# Mutations in a minibinder designed against RelE

The target was the bacterial addiction module toxin RelE.

Target sequence: MLEIKVEKSFQKDIQRDKKSGKYKDEEFDELKSIIQKLQNNEEIDKKYKRHPLKGTMLELESIHIKNDWLLIFAIEGTFLTLIMLGKHTQVYKKYK

Starting binder sequence: NEEDEDEDEDEDEEAIEFVDDFIVDLMMPKAKYELKKVSDDPEKRRKEREAILQRHLEILSEIVEGNPEKQEKLLKKFEPRFYKVVAELQ

Predicted starting complex, target first:
């Protein structure tokens, strides 16, 4: 089972998206469920479109919780690092 | 003056609490996994549980970048959940 690391950017993204009122508690529960599956090396349903982000020096991956709500994370060694959460525009703005 | 002009701590209080709960929720599966593996011997079990707790407190400290107030808040949320799992596994 992977060890969780939580970057400050991810914490701010959760805070932003909770405060916005745009996402329901069930959607945050779905996000937690996906993170737990990643932590256990369980298969992620294809509907979540898990894929690596090309052109990065890091082994970053993306999962679509919703069509325009992305979890950005990295698995490296025994760690699962939660990096960013948000719309494509929000994620790519920070990522670049 | 030099006060922070971001949306403030009053507005953020519920969202900050949600973030803290979210972080604790993310840490509990690993803690439960480790707690299932502790020794059957009462003295070793006690020491192993304490070691697991201390390691997770170190992880919490890293998540909040060593901020002692934030660490204390997370500890107050994490510790009761940790011991609830201990009780459930008896």

All structures and binding changes came from a computational model that assessed predicted interfaces; none was measured.

## p.Glu11Ala, p.Phe18Leu and p.His56Leu

Together, p.Glu11Ala, p.Phe18Leu and p.His56Leu were predicted to leave the binder holding RelE less tightly than the starting design did. Binder Ala11 lost glutamate's salt bridge to target Lys19, and Leu56 lost histidine's marginal contact with target Glu3. On binder helix 2, Phe18 had rested against target Ile14, Lys18 and Phe28, whereas the smaller leucine reached only Lys18. Reduced coverage of this patch may have contributed. The starting design was retained.

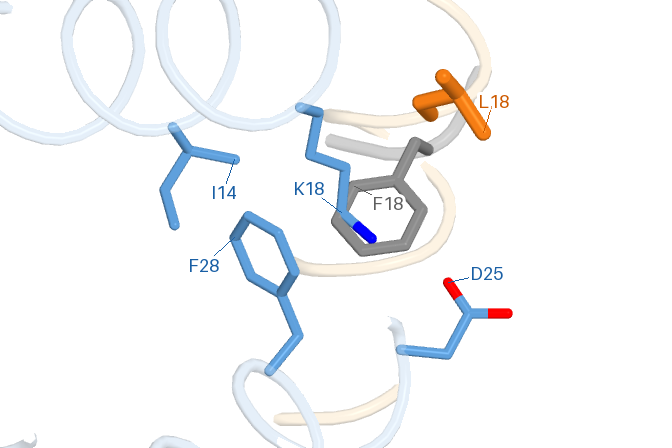
Binder p.Phe18Leu beside target Ile14, Lys18 and Phe28, with the old side chain gray, the new one orange and target residues blue. The close-ups each come from a single predicted structure, whose polar contacts are dashed; the text goes by what most predictions agree on, which may be fewer bonds.

## p.Glu11Asn, p.Val19Leu and p.Ile59Leu

As a result of p.Glu11Asn, p.Val19Leu and p.Ile59Leu, predicted affinity increased. Binder Leu19 lay against target Gln11, Ile14 and Gln15, as valine had, and Leu59 on helix 3 stayed against target Glu3. Asn11 gave up the salt bridge to target Lys19, which therefore seemed dispensable. The longer Leu19 may have fitted better, but the contacts did not explain the gain. This variant became the best design so far.

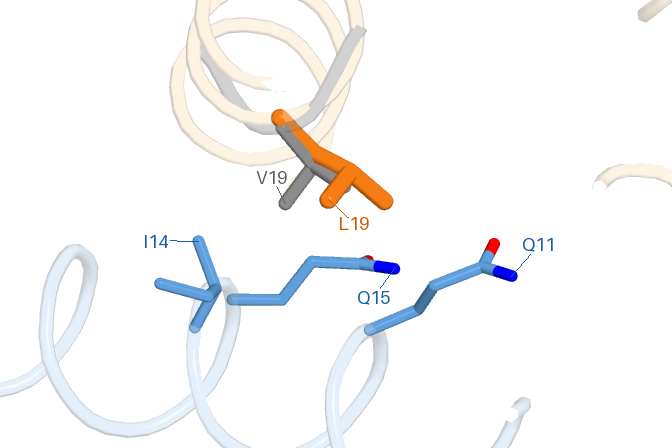
Binder p.Val19Leu beside target Gln11, Ile14 and Gln15.

## p.Pro29Val, p.Ile63Gln and p.Glu65Lys

The modeled complex suggested that p.Pro29Val, p.Ile63Gln and p.Glu65Lys loosened binding relative to the best design so far. Binder Val29 added target Met1 and Gln39 to proline's contact with Gln36. However, Lys65 lost a salt bridge to target Lys8, and Gln63 traded nonpolar contact with target Val6 and a backbone hydrogen bond to Gln11 for hydrogen bonding to the backbone of Ile4 and Val6. These losses may have outweighed the gains, and the mutations were dropped.

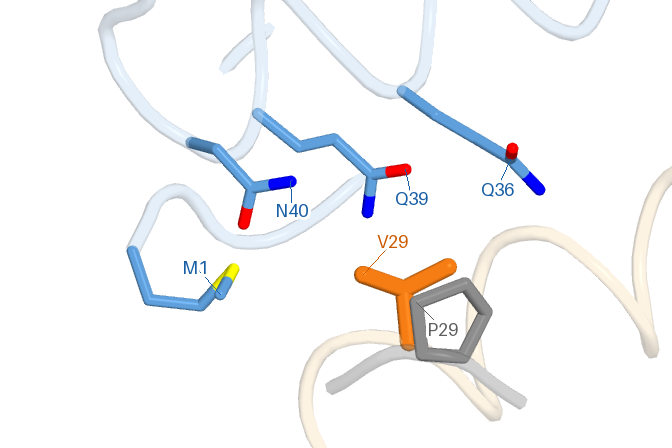
Binder p.Pro29Val beside target Met1, Gln36 and Gln39.

## p.Asn11Gln, p.Phe18Met and p.Lys30Met

With p.Asn11Gln, p.Phe18Met and p.Lys30Met, the binder's predicted hold loosened greatly. Binder Met18 kept phenylalanine's partners, though as a flexible chain in place of a ring. Met30 lay against target Met1 and Leu2 but lost lysine's hydrogen bond to the Met1 backbone and salt bridge to Glu3. Binder Gln11 drifted from target Lys19, and the salt bridge from binder Asp12 to that lysine disappeared. No single cause could be assigned, and the variant was rejected.

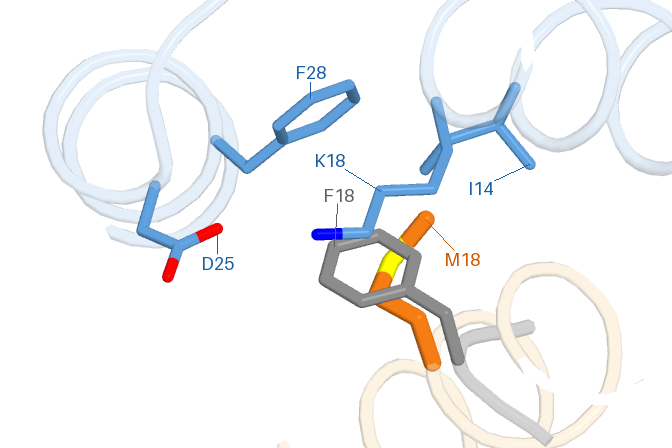
Binder p.Phe18Met beside target Ile14, Lys18 and Phe28.

## p.Lys30Ala, p.Ser39Ala and p.Glu65Arg

The mutations p.Lys30Ala, p.Ser39Ala and p.Glu65Arg were expected to leave binding about as tight as before. Binder Ala30 touched target Met1 and Glu3 without lysine's polar bonds, Arg65 lost the salt bridge to target Lys8, and loop position 39 remained out of contact. Neither salt bridge appeared essential, although new contacts from binder Ile23 and Leu26 may have compensated. The best design so far was unchanged.

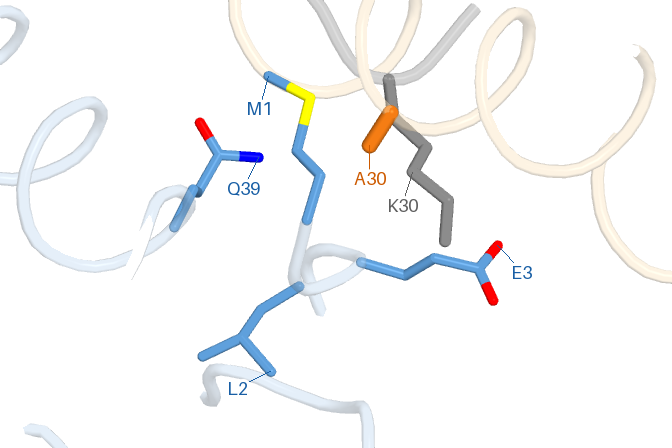
Binder p.Lys30Ala beside target Met1, Leu2 and Glu3.

## p.Asn11Gln, p.Ile16Gln and p.Phe18His

After p.Asn11Gln, p.Ile16Gln and p.Phe18His, computed affinity held roughly steady. Binder Gln16 turned a glancing contact with target Gln15 into a hydrogen bond, and Gln11, like asparagine, only brushed target Lys19. His18 kept target Lys18 and Phe28 but lost Ile14. Its flat ring may have partly replaced phenylalanine, or the new bond may have offset a loss. The mutations were not kept.

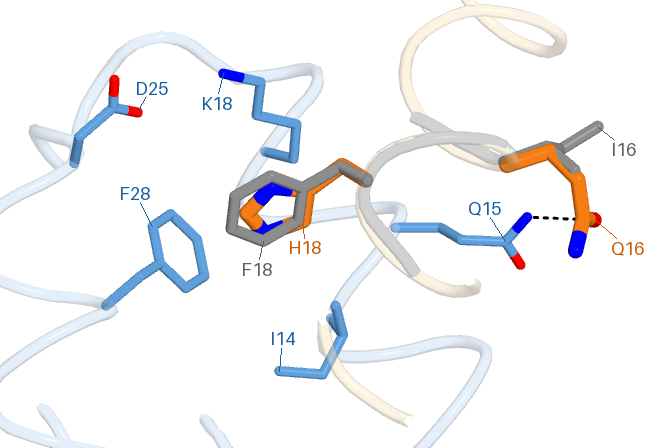
Binder p.Phe18His and p.Ile16Gln beside target Ile14, Gln15, Lys18 and Phe28.

## p.Asp12Asn, p.Leu26Tyr and p.Leu59Lys

Modeling suggested that p.Asp12Asn, p.Leu26Tyr and p.Leu59Lys loosened binding greatly, and it gave no reliable placement of the binder. Asn12 removed the charge that had paired with target Lys19, and Lys59 introduced one beside target Glu3. Binder Leu26 had rested on target Ile35, where a bulky tyrosine may not have fitted. The variant was discarded.

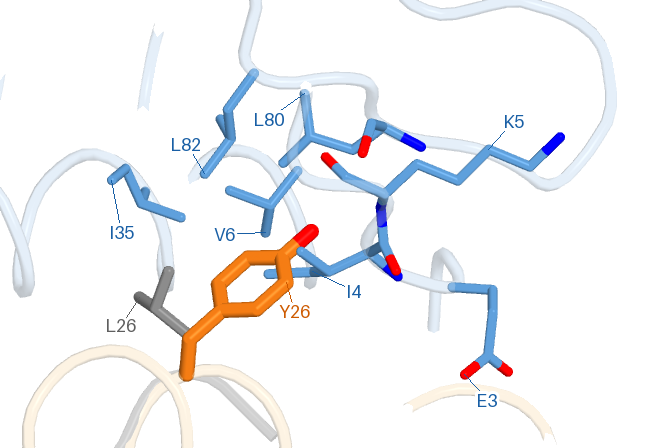
Binder p.Leu26Tyr, superimposed on the earlier design's pose, near target Ile4, Val6 and Ile35.

## p.Ile23Tyr, p.Pro29Glu and p.Tyr33Lys

With p.Ile23Tyr, p.Pro29Glu and p.Tyr33Lys, the predicted hold became far weaker and the binding position uncertain. All three lay on binder helix 2, where Ile23 had grazed target Gln11, Pro29 had met Gln36 and Tyr33 had covered Met1. Crowding at position 23 or new charges at formerly uncharged contacts could have been responsible. None was carried forward.

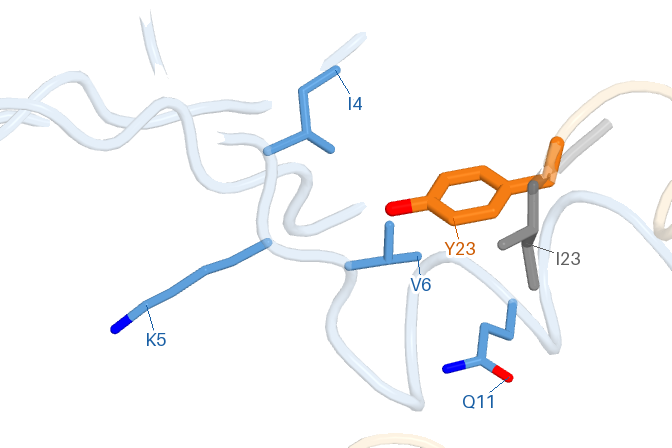
Binder p.Ile23Tyr, superimposed on the earlier design's pose, near target Ile4, Val6 and Gln11.

## p.Leu26Pro, p.Lys30Arg and p.Glu65Trp

The combination of p.Leu26Pro, p.Lys30Arg and p.Glu65Trp was predicted to leave binding much weaker, with no dependable bound structure. Arg30 conserved the charge near target Glu3, while Trp65 removed the partner of target Lys8. Proline lacks a backbone amide hydrogen, so at position 26 it may have distorted binder helix 2 as well as removing leucine's contact with target Ile35. The variant was rejected.

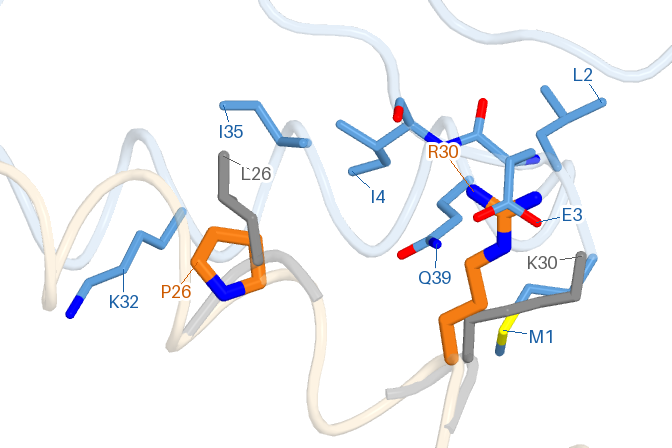
Binder p.Lys30Arg and p.Leu26Pro, superimposed on the earlier design's pose, near target Met1, Glu3 and Ile35.

## p.Pro29Val, p.Lys30Thr and p.Glu34Phe

As a result of p.Pro29Val, p.Lys30Thr and p.Glu34Phe, modeled affinity rose. Binder Val29 again reached target Met1, Gln36 and Gln39. Thr30 stayed against Met1 without lysine's polar bonds, and Phe34, which only skimmed Met1, removed a negative charge near target Glu3. Binder Leu26 gained a backbone hydrogen bond to target Gln39, and binder Met27 met target Ile4. Broader contact and less repulsion plausibly both helped. This variant became the best design so far.

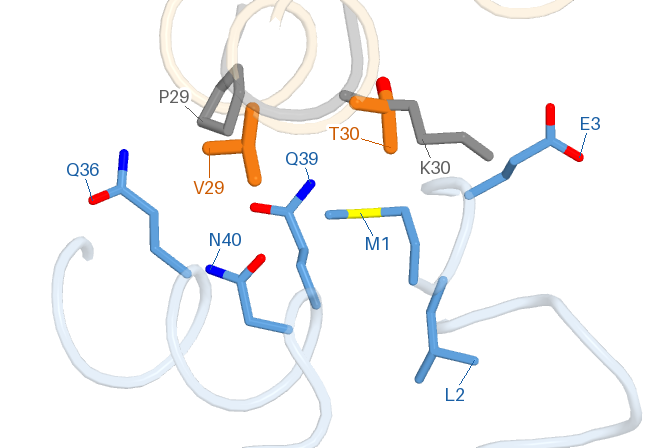
Binder p.Lys30Thr and p.Pro29Val beside target Met1, Glu3, Gln36 and Gln39.

## p.Glu2Asp, p.Asp12Glu and p.Leu26Tyr

The model indicated that p.Glu2Asp, p.Asp12Glu and p.Leu26Tyr loosened binding sharply relative to this new design, and it could not settle on a binding position. The first two mutations conserved charge, at a noncontacting loop position and beside target Lys19, respectively. Suspicion therefore fell again on binder Tyr26, which replaced the leucine against target Ile35 with a larger, partly polar ring. The variant was dropped.

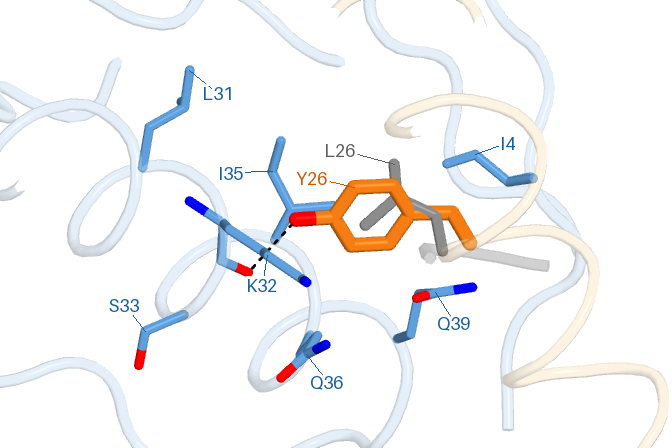
Binder p.Leu26Tyr near target Ile4, Lys32, Ile35 and Gln39.

## p.Asp10Glu, p.Tyr33Leu and p.Ile63Leu

With p.Asp10Glu, p.Tyr33Leu and p.Ile63Leu, the computed hold weakened greatly. Binder position 10 remained out of contact. Leu33 still touched target Met1, but binder Val29 no longer did. Leu63 kept target Val6 yet lost the backbone hydrogen bond to target Gln11. Side-chain shape may have mattered at either site, although these modest changes did not fully explain the drop. The mutations were not kept.

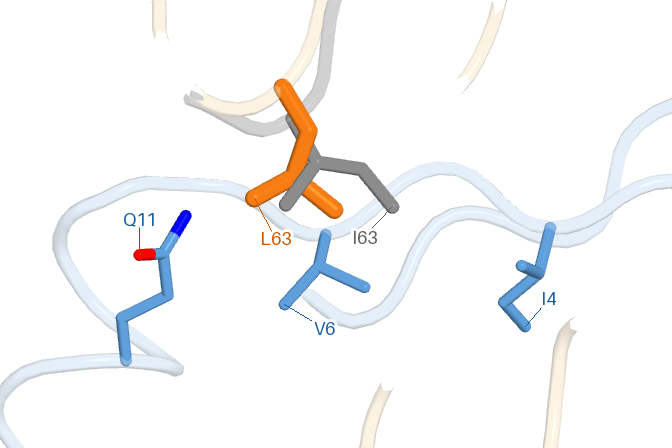
Binder p.Ile63Leu beside target Ile4, Val6 and Gln11.

## p.Glu2Leu, p.Asp25Gly and p.Tyr33Phe

Together, p.Glu2Leu, p.Asp25Gly and p.Tyr33Phe were expected to leave the binder far less tightly bound. Binder Leu2 stayed clear of the target, and Phe33 preserved contact with target Met1. Gly25 lost aspartate's contact and salt bridge with target Lys32 and merely grazed Gln36. Because glycine also tends to destabilize helices, it was the likeliest cause. The variant was discarded.

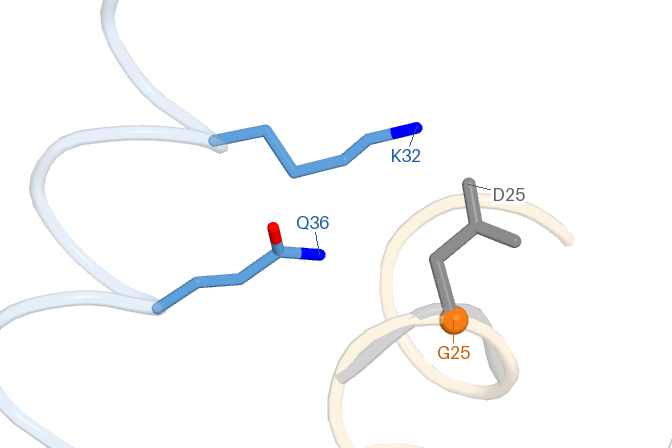
Binder p.Asp25Gly beside target Lys32 and Gln36.

## p.Glu2Met, p.Glu5Tyr and p.Asp12Glu

Following p.Glu2Met, p.Glu5Tyr and p.Asp12Glu, predicted affinity was essentially unchanged. Binder loop positions 2 and 5 made no lasting target contact before or after, and Glu12 preserved the salt bridge to target Lys19. Either acid thus seemed acceptable there, strengthening the earlier suspicion of Tyr26. The best design so far was retained.

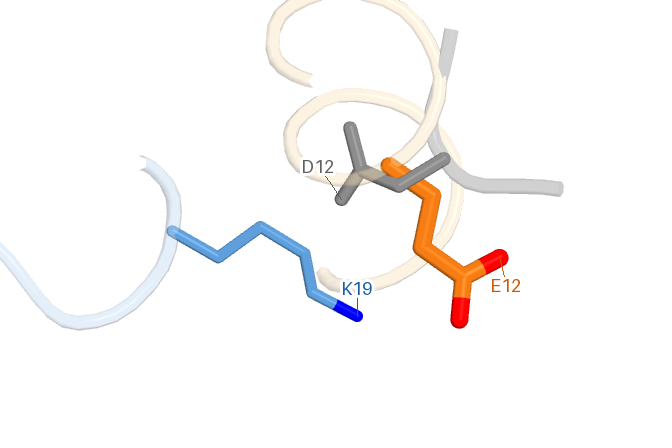
Binder p.Asp12Glu beside target Lys19.

## p.Val29Pro, p.Thr30Lys and p.Lys44Glu

The modeled complex suggested that p.Val29Pro, p.Thr30Lys and p.Lys44Glu loosened binding greatly. The first two restored starting residues, and binder position 44 remained outside the interface. Lys30 regained its polar bonds to target Met1 and Glu3, but Pro29 only skimmed target Met1, Gln36 and Gln39, and binder Leu26 lost its backbone hydrogen bond to Gln39. Close contact here seemed worth more than lysine's bonds, although an indirect effect of Glu44 remained possible. The variant was rejected.

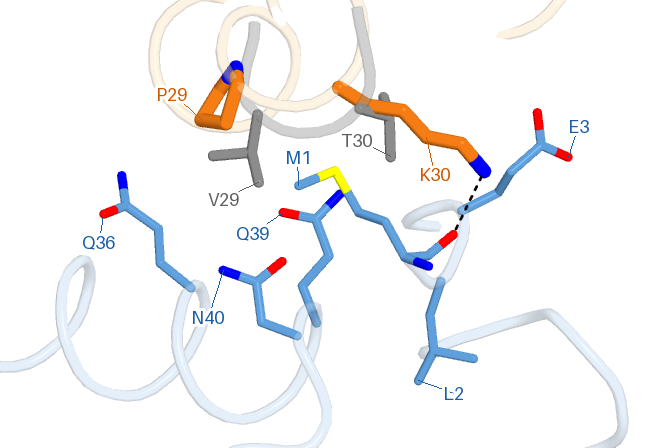
Binder p.Thr30Lys and p.Val29Pro beside target Met1, Glu3, Gln36 and Gln39.

## p.Glu2Asp, p.Ala15Trp and p.Phe22Asp

With p.Glu2Asp, p.Ala15Trp and p.Phe22Asp, the predicted hold loosened drastically, and no trustworthy complex emerged. Binder Phe22 had occupied a largely hydrophobic site formed by target Phe10, Ile14, Leu31, Lys32 and Ile35, where a small, charged aspartate would be costly to bury. Trp15 may also have crowded target Gln15, which alanine had touched, whereas position 2 had made no contact. None was carried forward.

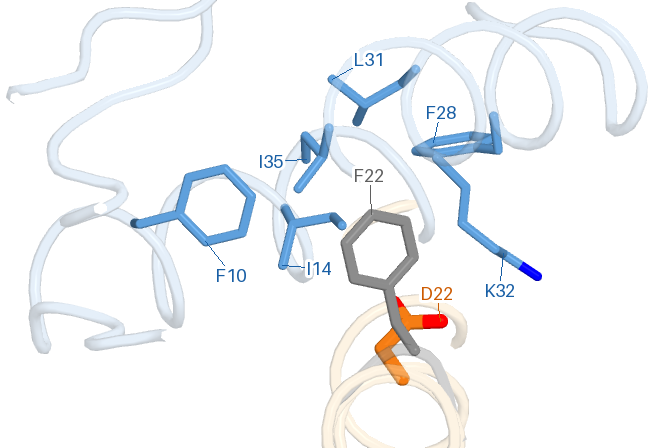
Binder p.Phe22Asp, superimposed on the earlier design's pose, near target Phe10, Ile14, Leu31 and Ile35.

## p.Glu9Lys, p.Phe18Met and p.Val29Ile

The mutations p.Glu9Lys, p.Phe18Met and p.Val29Ile were predicted to leave binding weaker. Binder Lys9 lost glutamate's faint contacts with target Gln15 and Lys19 and added positive charge near a lysine-rich surface. Met18 and Ile29 kept their predecessors' partners, and binder Glu14 and Glu65 gained salt bridges, so the contacts did not explain the decline. Both variants containing Met18 had fared worse, hinting at a preference for a ring. The variant was dropped.

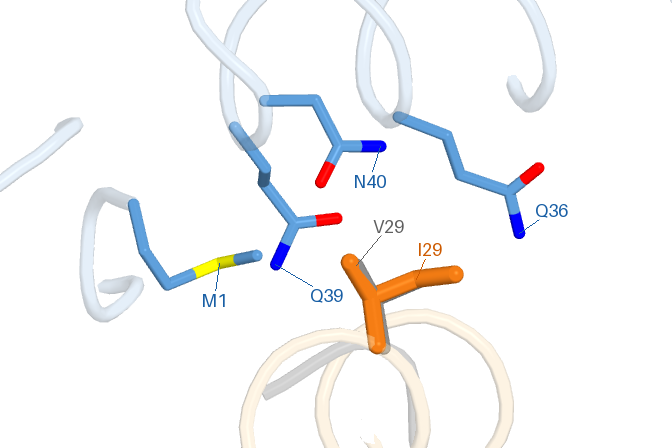
Binder p.Val29Ile beside target Met1, Gln36 and Gln39.

## Final design and the preferences of RelE

The best design overall carried p.Glu11Asn, p.Val19Leu, p.Pro29Val, p.Lys30Thr, p.Glu34Phe and p.Ile59Leu. It was predicted to bind far better than the starting design, with a confidently modeled interface.

Final binder sequence: NEEDEDEDEDNDEEAIEFLDDFIVDLMMVTAKYFLKKVSDDPEKRRKEREAILQRHLELLSEIVEGNPEKQEKLLKKFEPRFYKVVAELQ

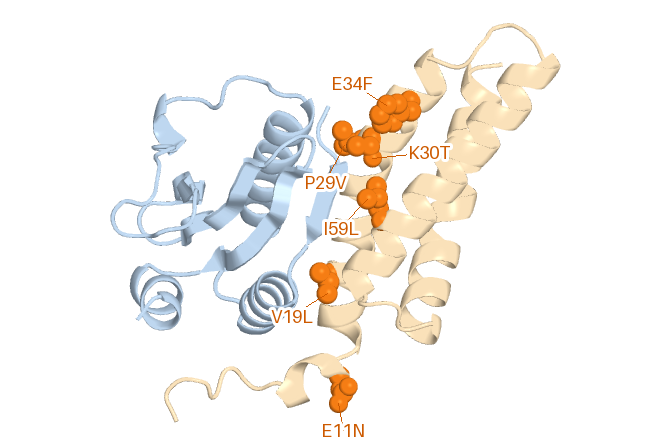
The final complex, with the target pale blue, the binder pale orange and side chains differing from the start as orange spheres.

No mutation was tested alone, so preferences at single positions remained inferences. The predictions favored a largely nonpolar face on binder helix 2: Phe22 in the hydrophobic site between the target's helices, Leu26 against target Ile35, a ring at position 18 beside target Lys18 and Phe28, and Leu19 against target Gln11 and Gln15. Further along, they favored Val29 and Thr30 together with an uncharged residue at position 34, with Tyr33 covering target Met1. On helix 3, they favored Leu59 against target Glu3 and Ile63 against target Val6.

Around this core, the predictions favored acids at binder positions 25 and 12, paired with target Lys32 and Lys19, while salt bridges from positions 11, 30 and 65 seemed dispensable. They argued against charge at position 22, tyrosine or proline at 26, glycine at 25 and a return to proline at 29.